Client: What is the target, and where does the binder sit?

Consultant: It is the delta subunit of ATP synthase from Gammaproteobacteria, possibly just one domain. The binder, a nanobody, is modelled against a mostly helical site that mixes hydrophobic and polar side chains. All structures and effects here come from computed assessments of the interface, not from experiments.

Client: The target sequence is: MASYTTIARPYAKAIFELAQAGKAYAAWSEALALLAQVVSDERVKVMLKNPNAARAQRAEILLAIIEGNVNKSIVTQVNNTLSLLAENGRLLVLPAIAESYEALRAEAESSITAIVIAAQPVESQQLTAIADALGKRLSKKVTIEQEIDPSLIGGAIIKAGDWVIDGSVKGQLTKLAQTLIR

The starting nanobody is: QVQLQESGGGLVQAGGSLRLSCTTSGLTSPAYYLSWFRQAPGEEREFVGAILWSPDYTDYADSVKGRFTISRDNAKNTFYLQMNSLKTEDTAVYYCAAYDLRGIITGKEEVYWGQGTQVTVSS

Here is the predicted structure of the unmutated complex.
């Protein structure tokens, strides 16, 4: 007998990937919280447990209950997710799905990817030091990806989310030239 | 505004049949849970059965399963309780009700009741 937590994991992972790709973590958190609340209602549970009820209509009804409070940017994805869960008889798993999704979201938001752009490959020891320093500054786990841009004279550019730290020699020369232009 | 009105009650012999109607207005969304309750003298209201805007989803109290059938005519904004094989213990005032399931989200239960219709089953 599989637990709801075990059944929930692949659905929560699929939803998490949609939320990550669409930069819609908060919107999905809100939608899943509402769905978990609705399917926990005893009247709704009776409907969901009835083997004679049309499965496709269950998804439509759940969407109708929550749709006024669901961000328009994800409503089609939410509807498609509800249809899939309804077809597989998994709508009662939604509270466990919501819980598993929040765990995935919390881990993702506690980490960030930094892109190090340098003229030449950076040694892995230096990349680790950069990751550690950024992690302390940002209070996050930092994963490093490296890109090579030969047009940089030296140094590196570090991009982390919306942050850009330009420690390149090209950037310093540009700043100096603008200071000398009078 | 949601409004419900029952009709079709009356006197019937045990073993007989009767069909109750509940005419609805103001139901603007499929998020309504439509139900029948009954109340015998001196007793609390008792759940009889429910239908969610599709006739494929129905649920019944054990005491009426196999004898009562709920159906819906969306074109007439009416849902029905077909009562067969009636027993004297089915004597009660029958009420239709609509629950707005969006109340789950708001934390406020909004239940709309009809006025009731008397069903009397004689032996």
């Amino acid at each position: 007998m599989a637990s709801y937590t075990t059944i929930a994991r692949p659905y929560a992972k699929a939803i998490f990937e949609l939320a990550q790709a669409g930069k819609a973590y908060a919107a999905w958190s809100e939608a899943l919280a509402l769905l978990a609340q609705v399917v926990s209602d005893e009247r709704v549970k009776v409907m969901l447990k009835n083997p004679n009820a049309a499965r496709a209509q269950r998804a439509e009804i759940l969407l109708a209950i929550i749709e006024g409070n669901v961000n328009k940017s994800i409503v089609t994805q939410v509807n498609n997710t509800l249809s899939l869960l309804a077809e597989n008889g998994r709508l009662l798993v939604l509270p466990a799905i919501a819980e598993s999704y929040e765990a995935l979201r919390a881990e993702a938001e506690s980490s960030i990817t930094a892109i190090v752009i340098a003229a030449q490959p950076v040694e892995s020891q230096q990349l680790t030091a950069i990751a550690d320093a950024l992690g302390k500054r940002l209070s996050k786990k930092v994963t490093i990806e490296q890109e090579i841009d030969p047009s940089l004279i030296g140094g590196a550019i570090i991009k982390a989310g919306d942050w850009v730290i330009d420690g390149s020699v090209k950037g310093q020369l540009t700043k100096l030239a603008q200071t000398l232009i009078r | 505004q949601v409004q419900l009105q029952e009709s079709g009650g009356g006197l019937v012999q045990a073993g007989g049949s009767l069909r109750l109607s509940c005419t609805t207005s103001g139901l603007t969304s499929p998020a309504y849970y439509l139900s029948w309750f009954r109340q015998a003298p001196g007793e609390e209201r008792e759940f009889v059965g429910a239908i969610l805007w599709s006739p494929d989803y129905t649920d019944y109290a054990d005491s009426v399963k196999g004898r009562f059938t709920i159906s819906r005519d969306n074109a007439k904004n009416t849902f029905y309780l077909q009562m067969n094989s009636l027993k004297t213990e089915d004597t009660a005032v029958y009420y239709c009700a609509a629950y707005d399931l969006r109340g789950i989200i708001t934390g406020k239960e909004e239940v709309y009741w009809g006025q009731g219709t008397q069903v009397t089953v004689s032996s």

Numbering runs sequentially along each chain, not by an antibody scheme. Taking the best design so far as the template for each variant, what does I104Y in CDR3 do?

Consultant: I104 lies against target Q37, V38 and D41, and its backbone hydrogen-bonds to Q37. With tyrosine, the modelled interface deteriorates sharply. No reliable pose emerges, so it is only an inference that the ring is too bulky here.

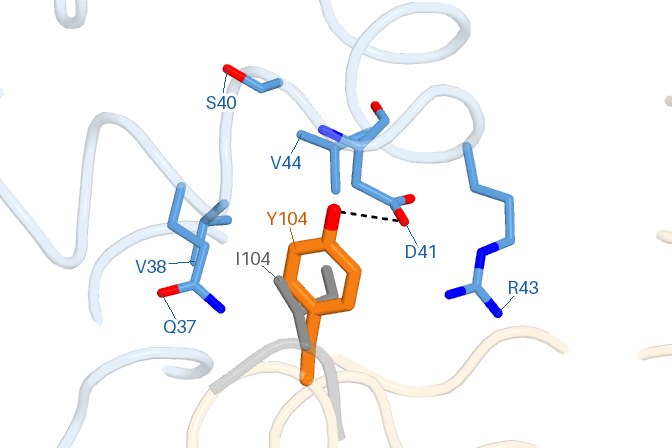
I104Y near target Q37, V38 and D41, with the old side chain gray, the new one orange and target residues blue. In every panel, a dashed line is a polar contact in that particular model; the text follows the consensus of the predictions, so the two can differ.

Client: What about R102A with I105V?

Consultant: Both CDR3 residues touch target I65, and I105 also meets target L34 and V38. This variant is a poorer predicted binder and cannot be placed with confidence. Both side chains shrink, which may cost packing, but the pair alone cannot show which matters.

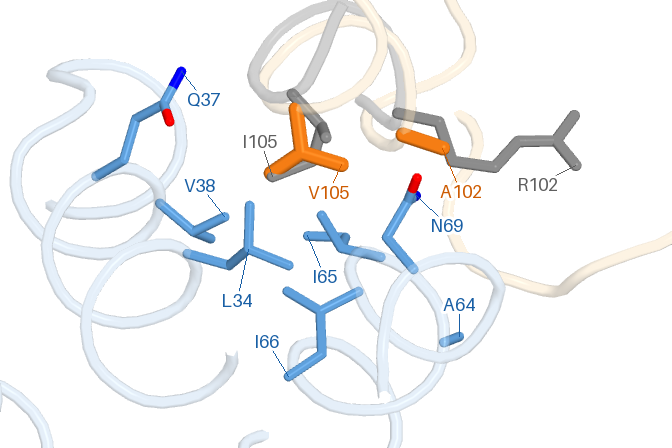
R102A and I105V beside target L34, V38 and I65.

Client: And L52R with I105Y?

Consultant: L52, in CDR2, rests on target M47 and I61, while I105 occupies the patch around target L34. Predicted affinity falls steeply, leaving the pose uncertain. A charge among hydrophobic residues, an oversized ring, or both could be responsible.

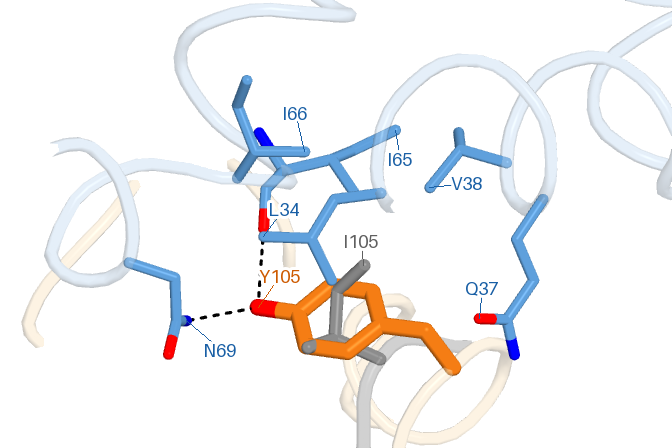
I105Y with target L34, V38 and I65.

Client: How does D56S with L101F fare?

Consultant: D56 in CDR2 only grazes target N52, A53 and A54, and L101 in CDR3 leans on target I65. The modelled interaction gets weaker, with no dependable geometry to inspect. Phenylalanine may fit less well than leucine, though losing the aspartate could also count.

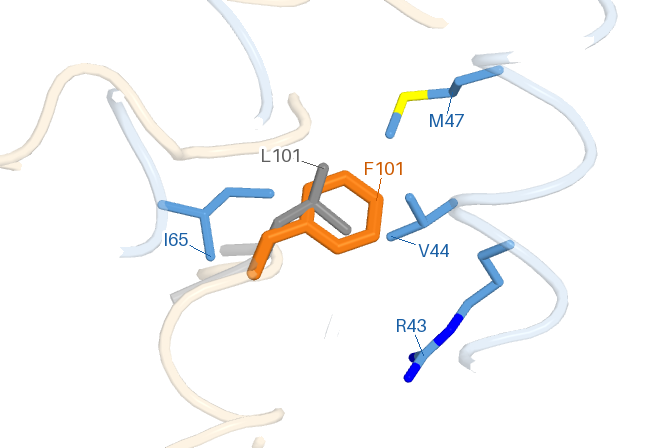
L101F among target R43, M47 and I65.

Client: Suppose D56F is paired with R102L.

Consultant: D56 has just that light contact with the target loop, while R102 lies along target I65. The variant is predicted to bind far more weakly. It has no trustworthy pose, so contacts cannot explain the loss or divide the blame.

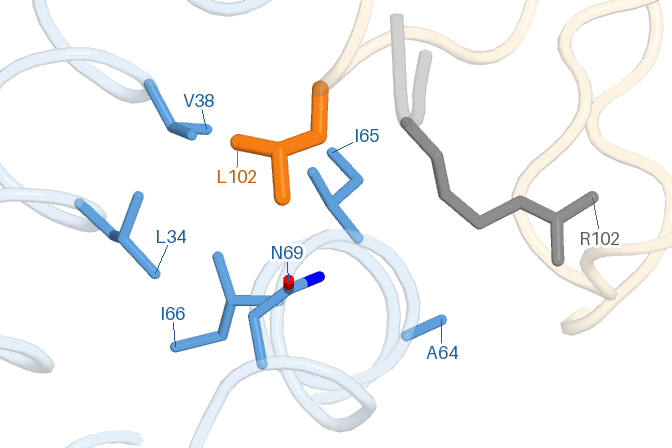
R102L near target A64, I65 and N69.

Client: What does I105H do alone?

Consultant: It replaces the isoleucine touching target L34, V38 and I65, and the modelled interface deteriorates greatly. The placement is unresolved, but a polar ring plausibly suits these aliphatic neighbours poorly.

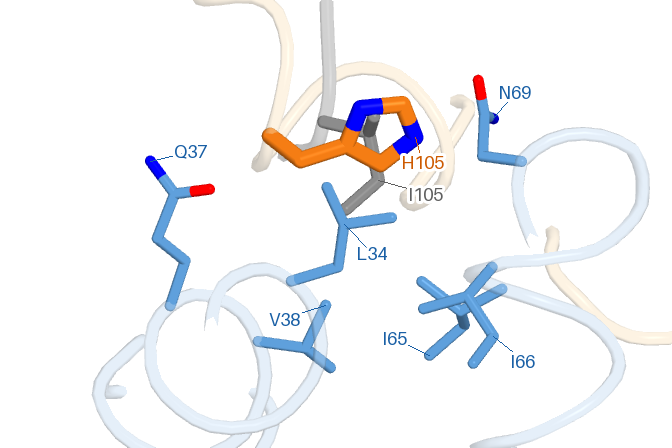
I105H facing target L34, V38 and I65.

Client: What about L52I with S54G?

Consultant: L52 contacts target M47 and I61, and S54 hydrogen-bonds to target Q57. Predicted affinity rises, and both substitutions enter the template. I52 keeps the same partners, G54 makes no lasting contact, and binder E109 loses its salt bridge to target R43. Those contacts do not explain the gain; perhaps the altered branching or glycine's flexibility lets CDR2 settle better.

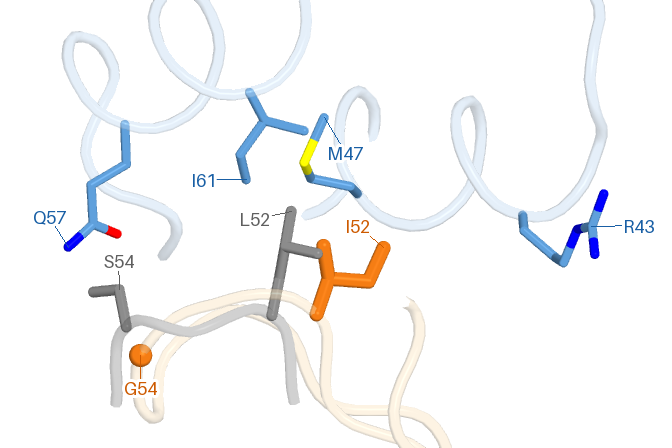
L52I and S54G with target M47, Q57 and I61.

Client: And D56W with T58S?

Consultant: In this template, D56 touches target N52 and A53 and makes a backbone hydrogen bond to target N50, which binder T58 brushes. Predicted affinity is essentially unchanged, so the template stays. W56 lies against target Q57 and I61 instead, while S58 skims target N50 and N52. One set of contacts seems to be traded for another of similar worth.

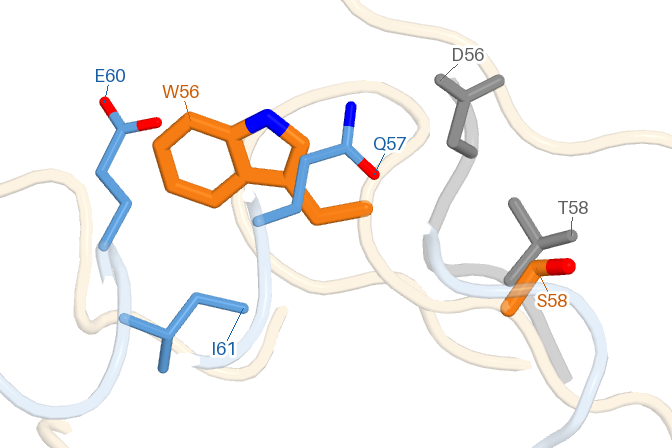
D56W and T58S near target Q57, E60 and I61, with the old binder overlaid on the new pose.

Client: What happens with L101P?

Consultant: L101 sits against target I65. Proline makes a much poorer predicted binder, without a credible pose. It offers less hydrophobic reach and restricts the backbone, so it may both remove packing and distort CDR3.

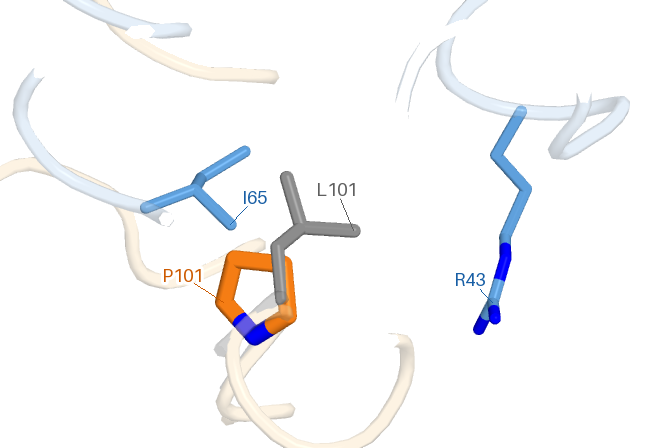
L101P beside target R43 and I65.

Client: And I105V by itself?

Consultant: I105 now touches target L34, I66 and N69. The modelled interaction gets stronger, and valine is carried forward. V105 meets target L34 and I65, suggesting that a smaller branched side chain seats more comfortably. This casts suspicion on R102A in the earlier pair, although the template has changed since.

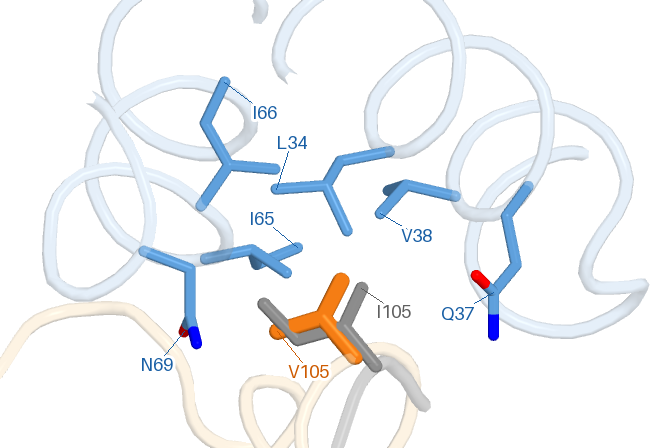
I105V among target L34, I65, I66 and N69.

Client: What does R102L do alone?

Consultant: R102 still rests on target I65. With leucine, predicted affinity falls a long way. L102 hardly reaches target I65 and N69, so arginine's long side chain probably supplies packing that hydrophobicity alone cannot replace.

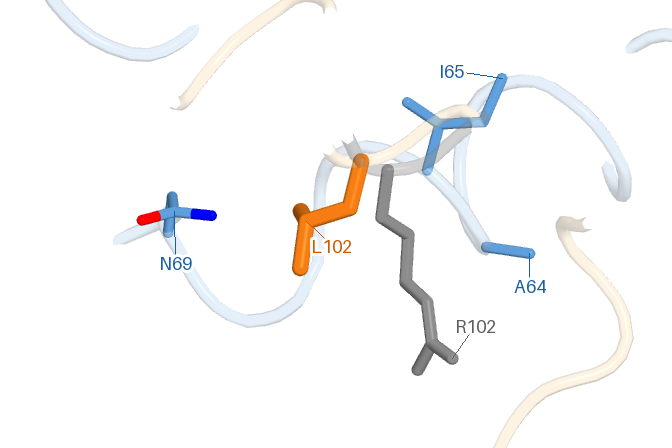
R102L alongside target A64, I65 and N69.

Client: How about P30V with V105M?

Consultant: P30, in CDR1, contacts target A64, and V105 contacts target L34 and I65. The modelled interface deteriorates severely. V30 only grazes A64, while M105 adds target I66 and N69. Binder A31 also gains target I65, and binder Y57 hydrogen-bonds to the backbone of target R58. Despite these additions, methionine may crowd its patch, or losing proline may loosen CDR1.

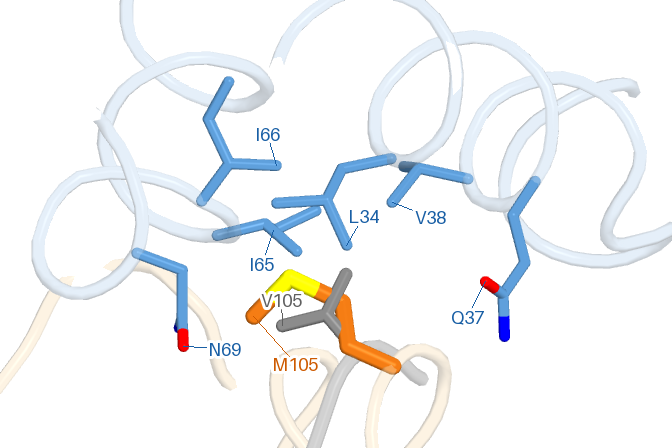
V105M with target L34, I65, I66 and N69.

Client: What about P55F?

Consultant: P55, in CDR2, has no persistent contact with the target. The variant is predicted to bind more tightly and becomes the template. F55 lies across target Q57, E60 and I61, and the backbone of binder D56 gains a hydrogen bond to Q57. Binder P30, I52 and D59 lose contact with target A64, M47 and V46, respectively. The ring's coverage of the helix probably outweighs those losses.

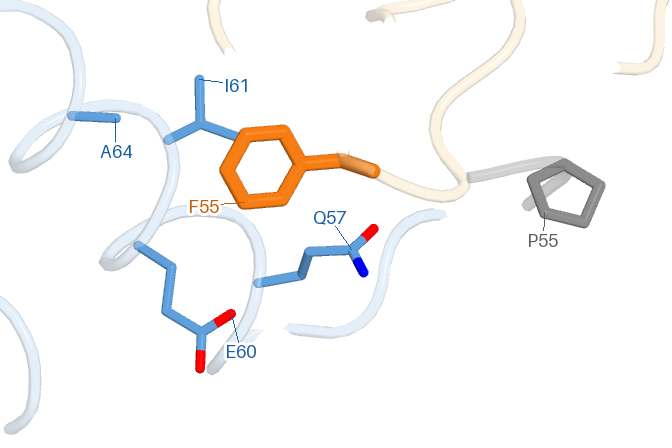
P55F near target Q57, E60 and I61, with the old binder overlaid on the new pose.

Client: And Y99Q with V111T?

Consultant: In CDR3, Y99 leans on target R43, while V111 has no stable partner on the target. The modelled interface improves, and both substitutions are kept. Q99 hydrogen-bonds to R43, and T111 remains unengaged. Binder D56, Y57 and L101 gain packing against target Q57, A54 and R43, respectively, though Y57 leaves target N50. A polar partner for R43 is a plausible cause, but neither substitution is tested alone.

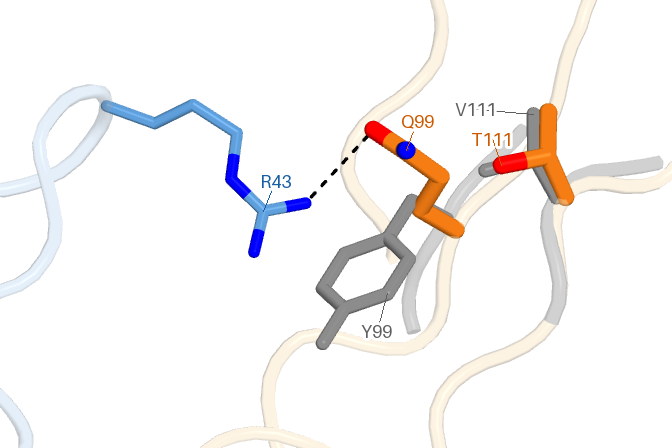
Y99Q and V111T with target R43.

Client: What does Y57T with L101I give?

Consultant: Y57 covers target M47, A53 and A54, and L101 touches target R43 and I65. The modelled interaction gets much weaker. T57 keeps M47 and hydrogen-bonds to target Q57 but loses both alanines, whereas I101 retains its partners. Elsewhere, binder I52, T58 and D59 gain contacts, while binder A31 and D56 lose packing. The missing ring is a likely cause, although isoleucine's different shape may contribute.

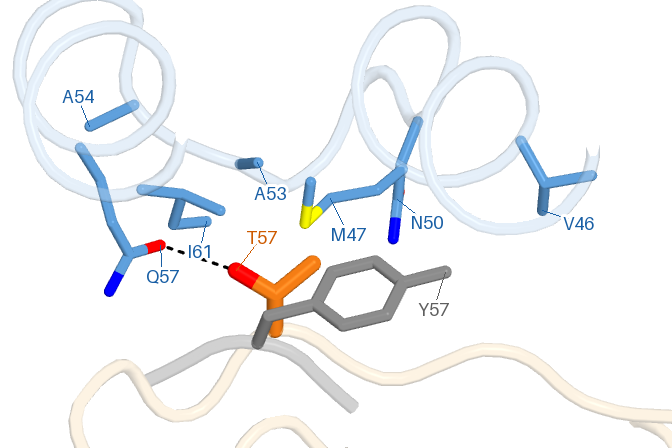
Y57T among target M47, A53, A54 and Q57.

Client: And R102E?

Consultant: This reverses the charge of the residue lying on target I65, and the variant is predicted to bind more weakly. E102 hydrogen-bonds to target N69 but gives up I65. Apparently the new bond does not repay the lost packing.

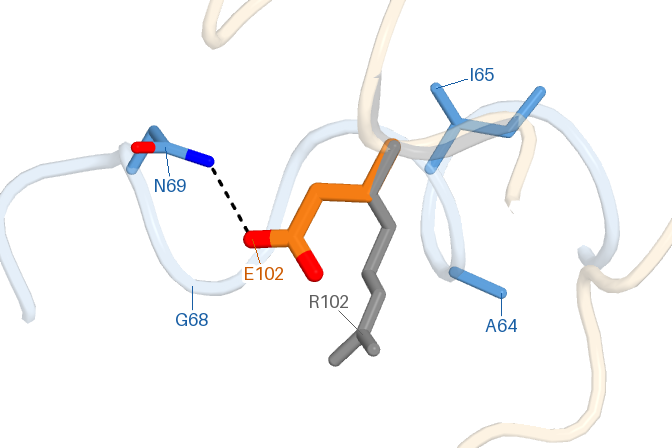
R102E beside target I65 and N69.

Client: Which design is best overall?

Consultant: The one carrying L52I, S54G, P55F, Y99Q, I105V and V111T. It is a far better predicted binder than the start, with a confidently modelled interface. Its sequence is: QVQLQESGGGLVQAGGSLRLSCTTSGLTSPAYYLSWFRQAPGEEREFVGAIIWGFDYTDYADSVKGRFTISRDNAKNTFYLQMNSLKTEDTAVYYCAAQDLRGIVTGKEETYWGQGTQVTVSS

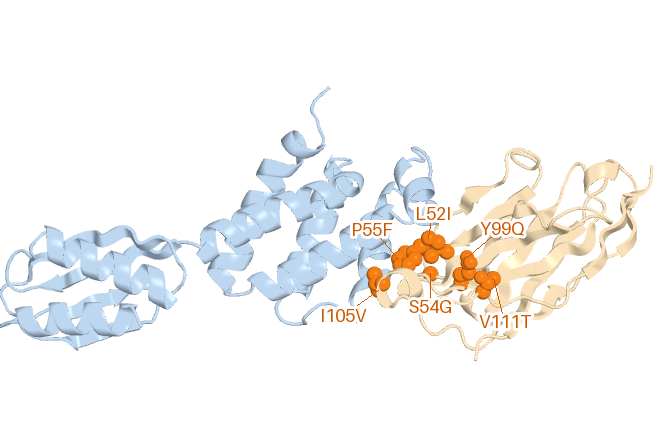
The whole final complex, with the target pale blue, the binder pale orange and side chains that differ from the start as orange spheres.

Client: So what does this target want from a binder?

Consultant: In CDR2, the predictions favor aromatic and aliphatic coverage: F55 across target Q57, E60, I61 and A64, Y57 over target M47, A53 and A54, and I52 against target I61. Binder D56 adds a backbone hydrogen bond to target Q57, and in CDR1, A31 touches target A64.

In CDR3, they favor compact branched side chains, with I104 by target Q37, V38 and D41, and V105 on target L34. Leucine at 101 and the long arginine at 102 cover target I65. Target R43 takes mixed partners from the binder: a hydrogen bond from Q99, a salt bridge from E109, which is present again in this design, and packing from Y33 and L101.

The predictions argue against tyrosine at 104, histidine at 105, proline at 101, and leucine or glutamate at 102. Other large residues at 105, arginine at 52 and removal of the ring at 57 also look unfavorable, though that evidence comes only from paired substitutions.